Mutating a minibinder against a bacterial PadR-family protein

The target is a bacterial protein containing the N-terminal domain of a PadR transcription regulator. The binding site spans a helical surface, the neighboring strands and a loop, and the 94-residue minibinder meets it with its third and fourth helices.

Target sequence: MDINERSKFKHLTAFILVLLAEKNYSPREVKKSLLENFPGFTRDMSTVYRCLSSLEKEGLVTVDWYLPDGGAAKKIYSLTEKGWGALYEWKEDIVIRKRNFEVFLKKFENLLEGEK

Starting binder: GALAEVLEVLRQMRAFFREAAAEPDASEENRRLLHELLAIADQTAGAQTLDEMLRHMEEGARVIDQTNPPVQEKADDLMAELFRAWKRLKRENQ

Predicted starting complex, target first:
Amino acid sequence: MDINERSKFKHLTAFILVLLAEKNYSPREVKKSLLENFPGFTRDMSTVYRCLSSLEKEGLVTVDWYLPDGGAAKKIYSLTEKGWGALYEWKEDIVIRKRNFEVFLKKFENLLEGEK
Amino acid sequence: GALAEVLEVLRQMRAFFREAAAEPDASEENRRLLHELLAIADQTAGAQTLDEMLRHMEEGARVIDQTNPPVQEKADDLMAELFRAWKRLKRENQ
């Protein structure tokens, strides 16, 4: 598995899916929620739109314009049943990546302990 | 009025779609979609009823979703303005 290639796009996609599992969001609300919930994540709108477009093409989210009688029109993304299934599958990938990072840090700490 | 606002947003959308289609690095598919959007904007401007106008606007929104993300980002902002103006026009005609 090429961790760098998957990490570059798959992790962000998984985090967007978990946010959409909690609440329906516009693209701007997705970006705001990413920044609020995940320290160190800084994503421009271009990247958010790219991820949302990919998720929609895969059938993991749906998109519609919401035109309430009161308030502004908003483009809203919602998680599909298939998207819930994908979220559970991505949980396994996240667990593996977490274990790998923990091993890396442990090995790095052992190197520091061996130095005088 | 509200109709003038709708037509002004459509003018801005047409200008943006023309500019995006003229980008040297635009893909052939993205260019085709942008030309389709120009036609939809003309149909929207020429609509005879508010319901016909809304149908064209909704068709345009679906086509925008097929374009590349940078086009979507800008076009979505303009679509929000267009929906807002349409709602005002609807209120004025009821």

All structures and binding outcomes here are computed, not measured. Each trial is compared with the parent, meaning the best design so far, and every mutation is on the binder.

The first trial is Phe83Tyr, on helix 4, where the phenylalanine rests against the target's Trp65, Leu67 and Ala73. Computationally, the binder carrying it binds far less favorably than the parent. No reliable bound structure emerges, so there are no new contacts to inspect. Tyrosine adds only a hydroxyl, which suggests that this nonpolar patch lacks either the room or a hydrogen-bond partner for it.

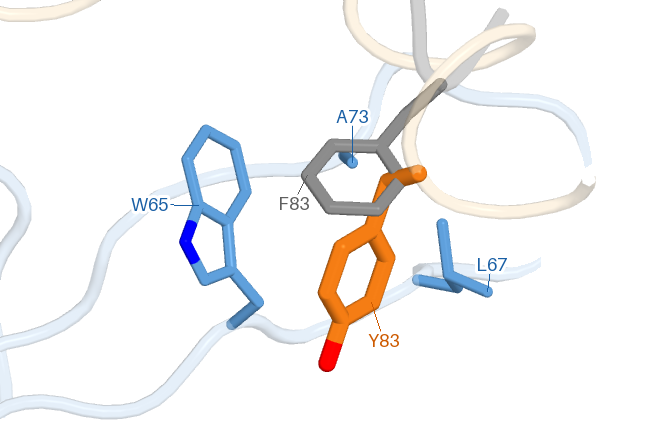
Phe83Tyr, with the old side chain in gray, the new one in orange, and target residues Trp65, Leu67 and Ala73 in blue. Each close-up shows one of several predicted models, with close polar atoms joined by dashes; some don't hold up in repeat predictions, and the text doesn't count them.

Ala61His/Gln72Trp changes both helices. Ala61, on helix 3, grazes the target's Trp65, while Gln72, on helix 4, lies against its Tyr49. The predicted effect on binding is strongly unfavorable, and the binder cannot be placed with confidence. Either new ring could crowd the interface, but this trial cannot separate them.

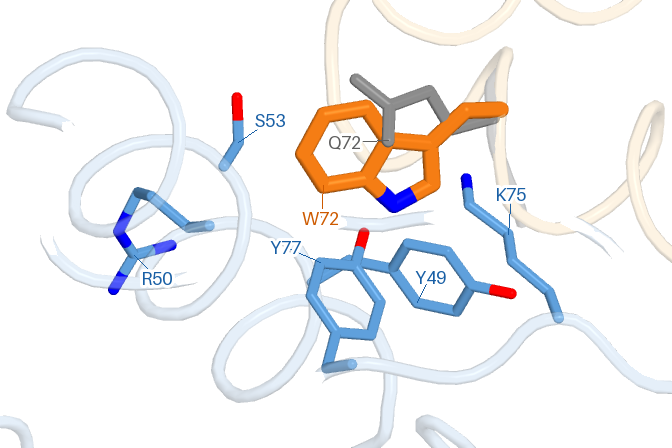
Gln72Trp, overlaid on the parent's pose, with target residues Tyr49, Arg50, Ser53, Lys75 and Tyr77.

Glu58Arg reverses a charge on helix 3, where the glutamate has no consistent contact with the target. The short version is that better binding is expected, and this variant becomes the parent. The arginine forms a salt bridge with the target's Asp64 and a hydrogen bond to the backbone of its Trp65. The gain could come from those contacts, from removing a negative charge near Asp64, or from both.

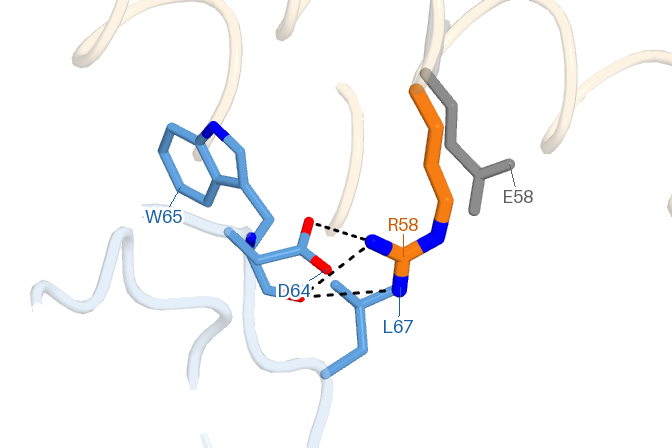
Glu58Arg with target residues Asp64, Trp65 and Leu67.

Arg58Tyr/Glu73Ser replaces that arginine along with a helix 4 glutamate that sits against the target's Met45 and Tyr49. The prediction marks the pair as affinity-reducing. Tyr58 keeps the backbone hydrogen bond and leans on the target's Trp65, but the salt bridge is gone. Ser73 still touches the target's Tyr49 but no longer reaches Met45. Either loss might contribute.

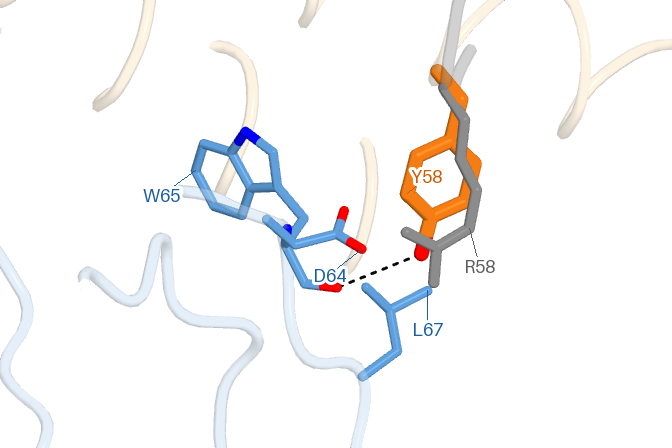
Arg58Tyr with target residues Asp64, Trp65 and Leu67.

Arg58Leu changes only the arginine that engages the target's Asp64 and Trp65. Applied to the parent, it yields about the same predicted binding, so Arg58 stays. Leucine makes neither polar contact and only brushes the target's Leu67. Since it does about as well without them, the earlier gain may owe more to removing the glutamate than to adding a salt bridge.

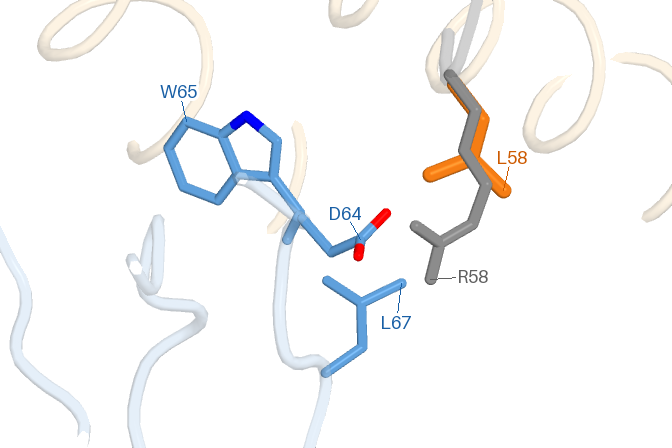
Arg58Leu with target residues Asp64, Trp65 and Leu67.

Ala61Val enlarges the helix 3 alanine that just reaches the target's Trp65. In the computational screen, it is predicted to weaken binding. Valine makes fuller contact with that tryptophan, but the binder's Arg58 loses its hydrogen bond to the same residue's backbone. The branched side chain may nudge the helix out of position, so more contact at one spot need not mean a better fit overall.

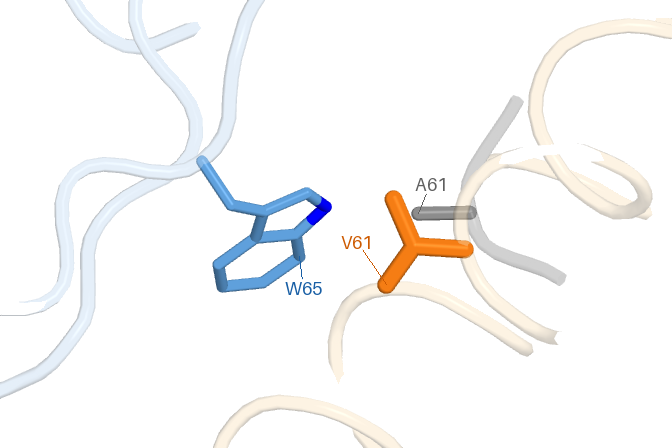
Ala61Val beside the target's Trp65.

Ala61Lys puts a long, positively charged side chain at that same spot on the edge of the target's Trp65. By computation, this binder compares very poorly with the parent, and it has no dependable docked arrangement. Bulk is a plausible cause, perhaps compounded by repulsion from the target's Lys75. Together with valine, this suggests that position 61 needs to stay small.

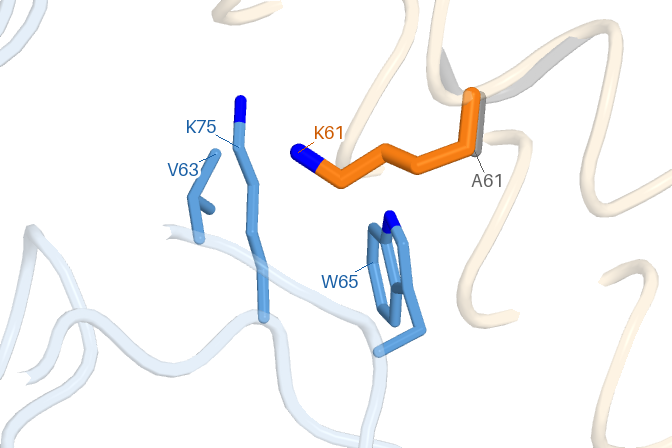
Ala61Lys, overlaid on the parent's pose, with target residues Val63, Trp65 and Lys75.

Pro69Trp sits early in helix 4, where the proline contacts the target's Tyr49 and Arg50. The modelled effect on binding is neutral, and the proline is kept. Tryptophan lies against the target's Ser46 and Tyr49 instead. Elsewhere, binder Gln72 gains a hydrogen bond to target Lys75 and binder Glu73 a salt bridge to target Arg28, while binder Asp76 stops packing against Tyr49. These changes may roughly cancel.

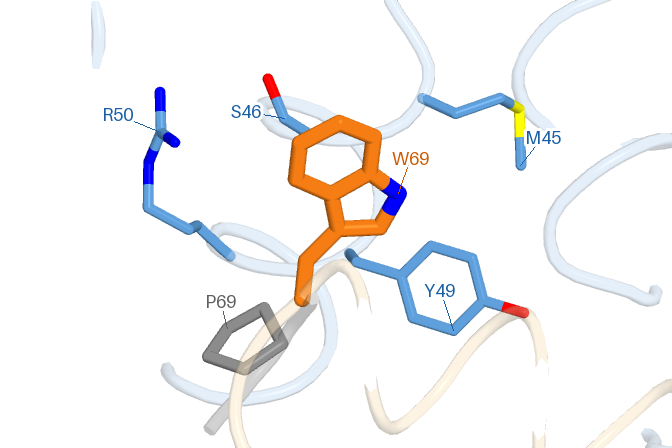
Pro69Trp with target residues Met45, Ser46, Tyr49 and Arg50.

Lys87Met is toward the other end of helix 4, where the lysine hydrogen-bonds to the backbone of Pro68 and Gly71 in the target's loop. In short, expect much worse binding. The complex cannot be modelled with confidence. Methionine has a similar reach but no amino group to donate hydrogen bonds to backbone carbonyls, so the loop may be left without a polar partner.

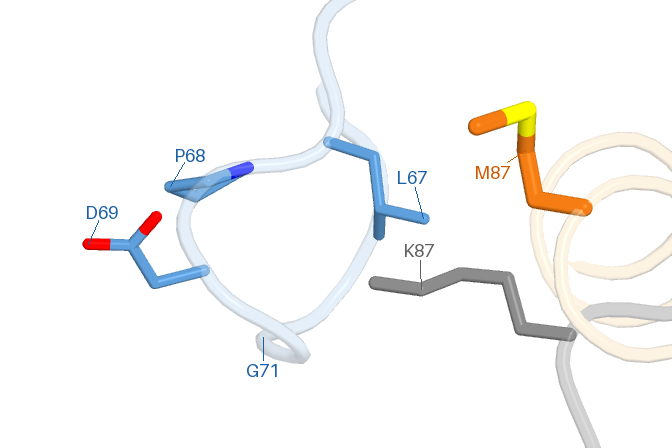
Lys87Met with target residues Leu67, Pro68, Asp69 and Gly71.

Asp76Lys/Asp77Glu alters the middle of helix 4. Asp76 nestles among the target's Tyr49, Trp65 and Lys75, with a hydrogen bond to the tyrosine and a salt bridge to the lysine, while Asp77 pairs with the target's Arg28. The pair is classed as sharply reducing predicted affinity, with no trustworthy binding mode. A positive charge facing Lys75 is the likelier culprit, though the two mutations are not tested separately.

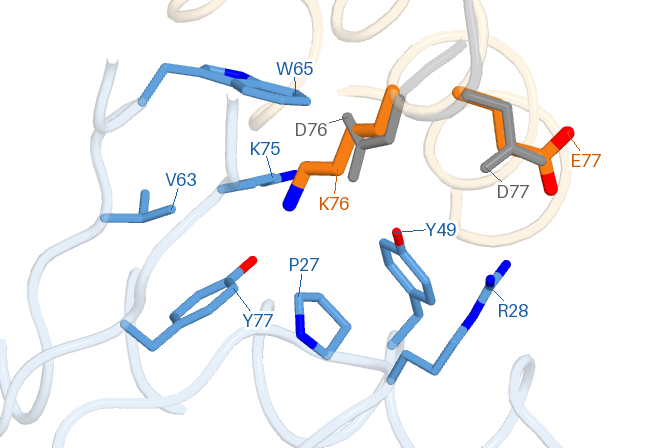
Asp76Lys/Asp77Glu, overlaid on the parent's pose, with target residues including Arg28, Tyr49, Trp65 and Lys75.

Ala80Phe replaces a helix 4 alanine that sits directly on the target's Trp65. Applied to the parent, it yields a far looser binder in the prediction, and no convincing complex forms. A methyl group probably lets the helix lie close over the tryptophan, leaving no space for a phenyl ring.

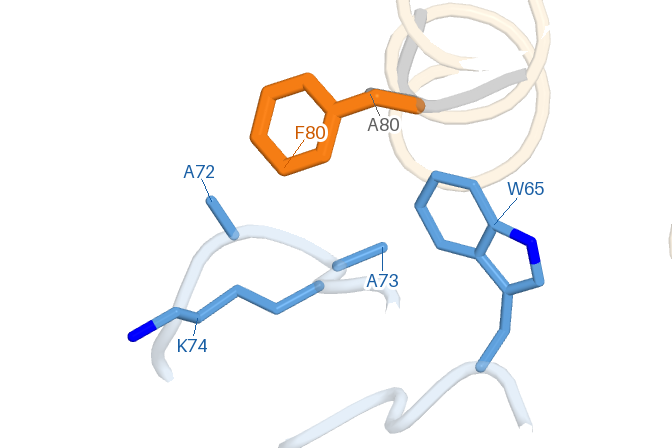
Ala80Phe, overlaid on the parent's pose, with target residues Trp65, Ala72, Ala73 and Lys74.

Asp65Gly/Asp76Glu changes both aspartates that form salt bridges with the target's Lys75, one from each helix. The screen predicts greatly weakened binding, and the binder's placement is uncertain. Glycine removes a polar side chain and can destabilize a helix, while glutamate keeps the charge but carries it farther out. Either or both could be responsible.

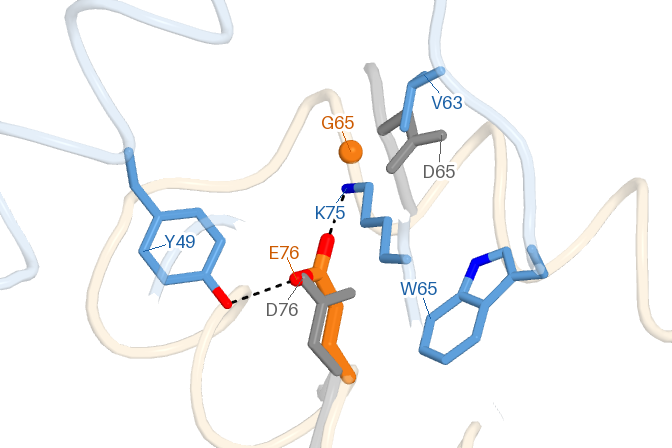
Asp65Gly/Asp76Glu with target residues Tyr49, Val63, Trp65 and Lys75.

Asp76Arg changes only the aspartate held among the target's Tyr49, Trp65 and Lys75. Computationally, this variant binds far less well than the parent, with no clear bound position. A change at 76 alone is therefore enough to upset the predicted interface. Arginine is probably both too large for this spot and repelled by the target's Lys75.

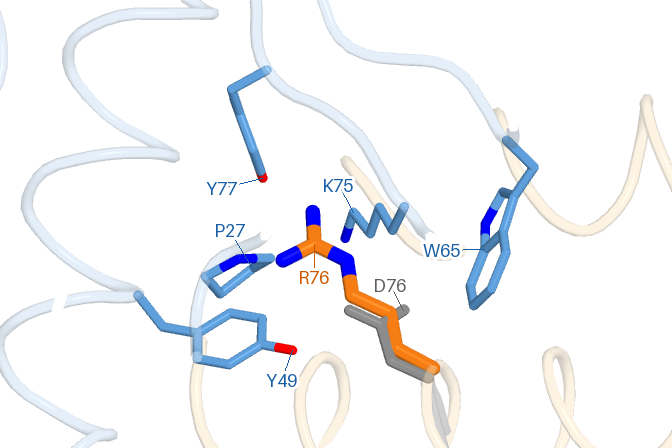
Asp76Arg, overlaid on the parent's pose, with target residues Pro27, Tyr49, Trp65, Lys75 and Tyr77.

Lys87Asn shortens the side chain that bonds to the backbone of the target's Pro68 and Gly71. Its computed effect on binding is neutral, so the lysine stays. Asparagine only skims the target's Leu67 and Pro68, but the binder's Lys90 picks up a salt bridge to the target's Asp69. That alternative hold on the loop may compensate, although the contacts do not explain why methionine gets no such rescue.

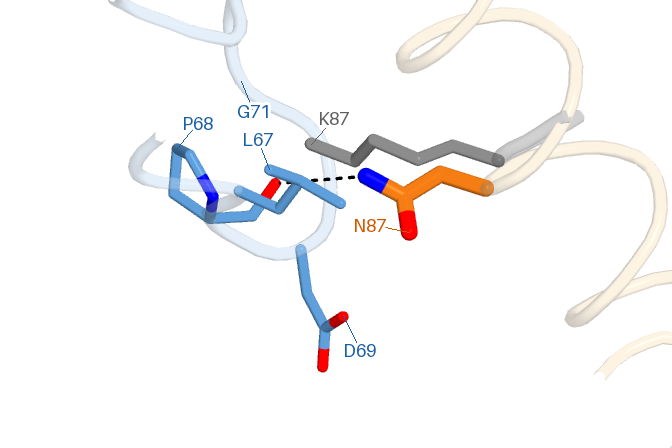
Lys87Asn with target residues Leu67, Pro68, Asp69 and Gly71.

Glu73Met/Arg84Asn makes two changes on helix 4. Glu73 lies against the target's Met45 and Tyr49, and Arg84 has no lasting target contact. The short version is that binding is predicted to improve, and this becomes the parent. Met73 covers the target's Met45, Ser46 and Tyr49, while Asn84 touches its Ala72 and hydrogen-bonds to the backbone of its Ala73. Methionine plausibly suits that largely nonpolar patch, and the amide offers another hold on the loop, but neither mutation can be credited alone.

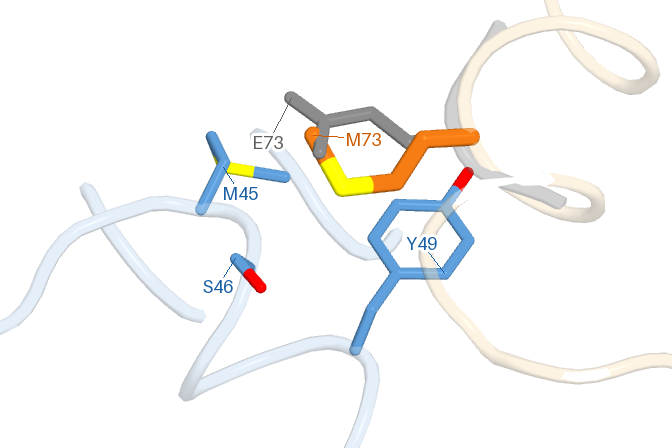
Glu73Met with target residues Met45, Ser46 and Tyr49.

Asp65Asn removes the charge from the helix 3 aspartate paired with the target's Lys75. The prediction labels it affinity-neutral, and the aspartate is retained. Asn65 hydrogen-bonds to that lysine, and the binder's Gln72 switches its hydrogen bond from the target's Ser53 to Lys75 as well. Neutral polar partners seem sufficient here, perhaps because the binder's Asp76 still supplies a countercharge.

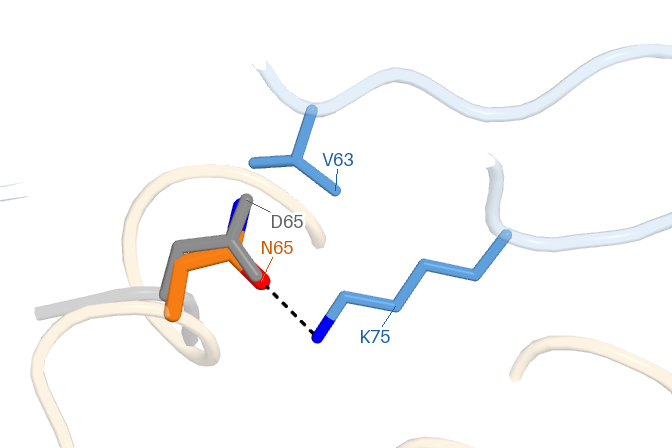
Asp65Asn with target residues Val63 and Lys75.

Asp77Thr replaces the helix 4 aspartate that forms a salt bridge with the target's Arg28. In the screen, it is predicted to leave binding about unchanged, and the parent stands. Threonine makes no persistent target contact. The salt bridge apparently adds little, as often happens when water competes for both charges.

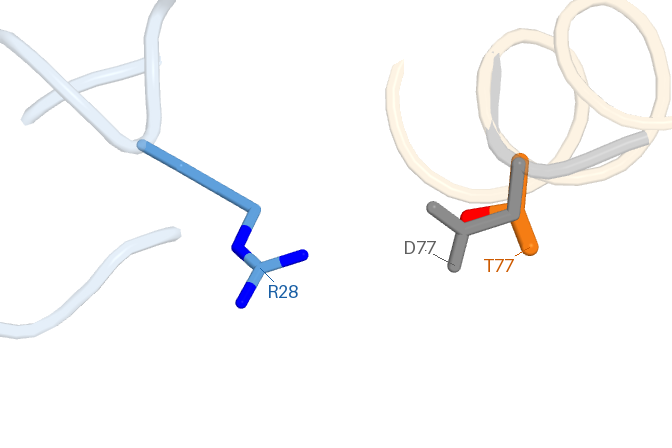
Asp77Thr beside the target's Arg28.

The best design overall is Glu58Arg/Glu73Met/Arg84Asn. It is predicted to bind far better than the starting binder, and its interface is modelled with confidence.

Final binder: GALAEVLEVLRQMRAFFREAAAEPDASEENRRLLHELLAIADQTAGAQTLDEMLRHMREGARVIDQTNPPVQMKADDLMAELFNAWKRLKRENQ

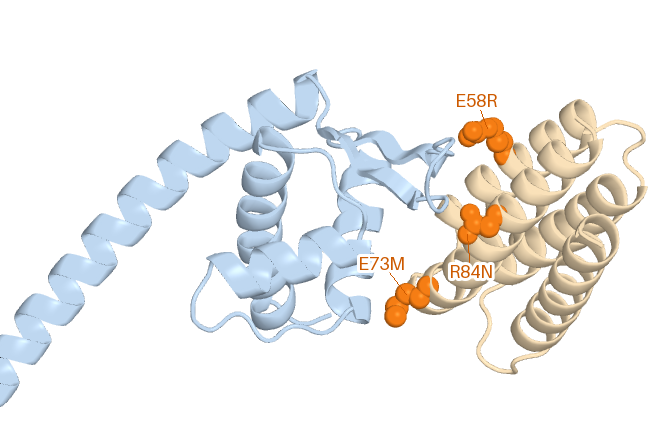
The whole final complex, with the target in pale blue, the binder in pale orange, and side chains that differ from the start as orange spheres.

For this target, the predictions favor a binder whose fourth helix fits closely over the target's Tyr49, Trp65 and Lys75. The central binder residues are Asp76, a short acid contacting all three, Ala80, a small side chain over the tryptophan, and Phe83, an aromatic ring without a hydroxyl. On helix 3, they favor alanine at 61, and arginine or leucine over glutamate at 58. Met73 and Asn84 are favored as a pair, adding nonpolar packing and a backbone hydrogen bond. A polar hold on the target's loop also seems to matter, whether through the binder's Lys87 or, with Asn87, its Lys90. The binder's Met79 and Trp86 contact the target's Trp65 and Leu67 respectively, but their importance is untested.

The predictions leave some freedom at binder positions 65, 69 and 77, which accept asparagine, tryptophan and threonine respectively. They argue against extra bulk at 61 or 80, a long basic side chain at 76, tyrosine at 83 and methionine at 87.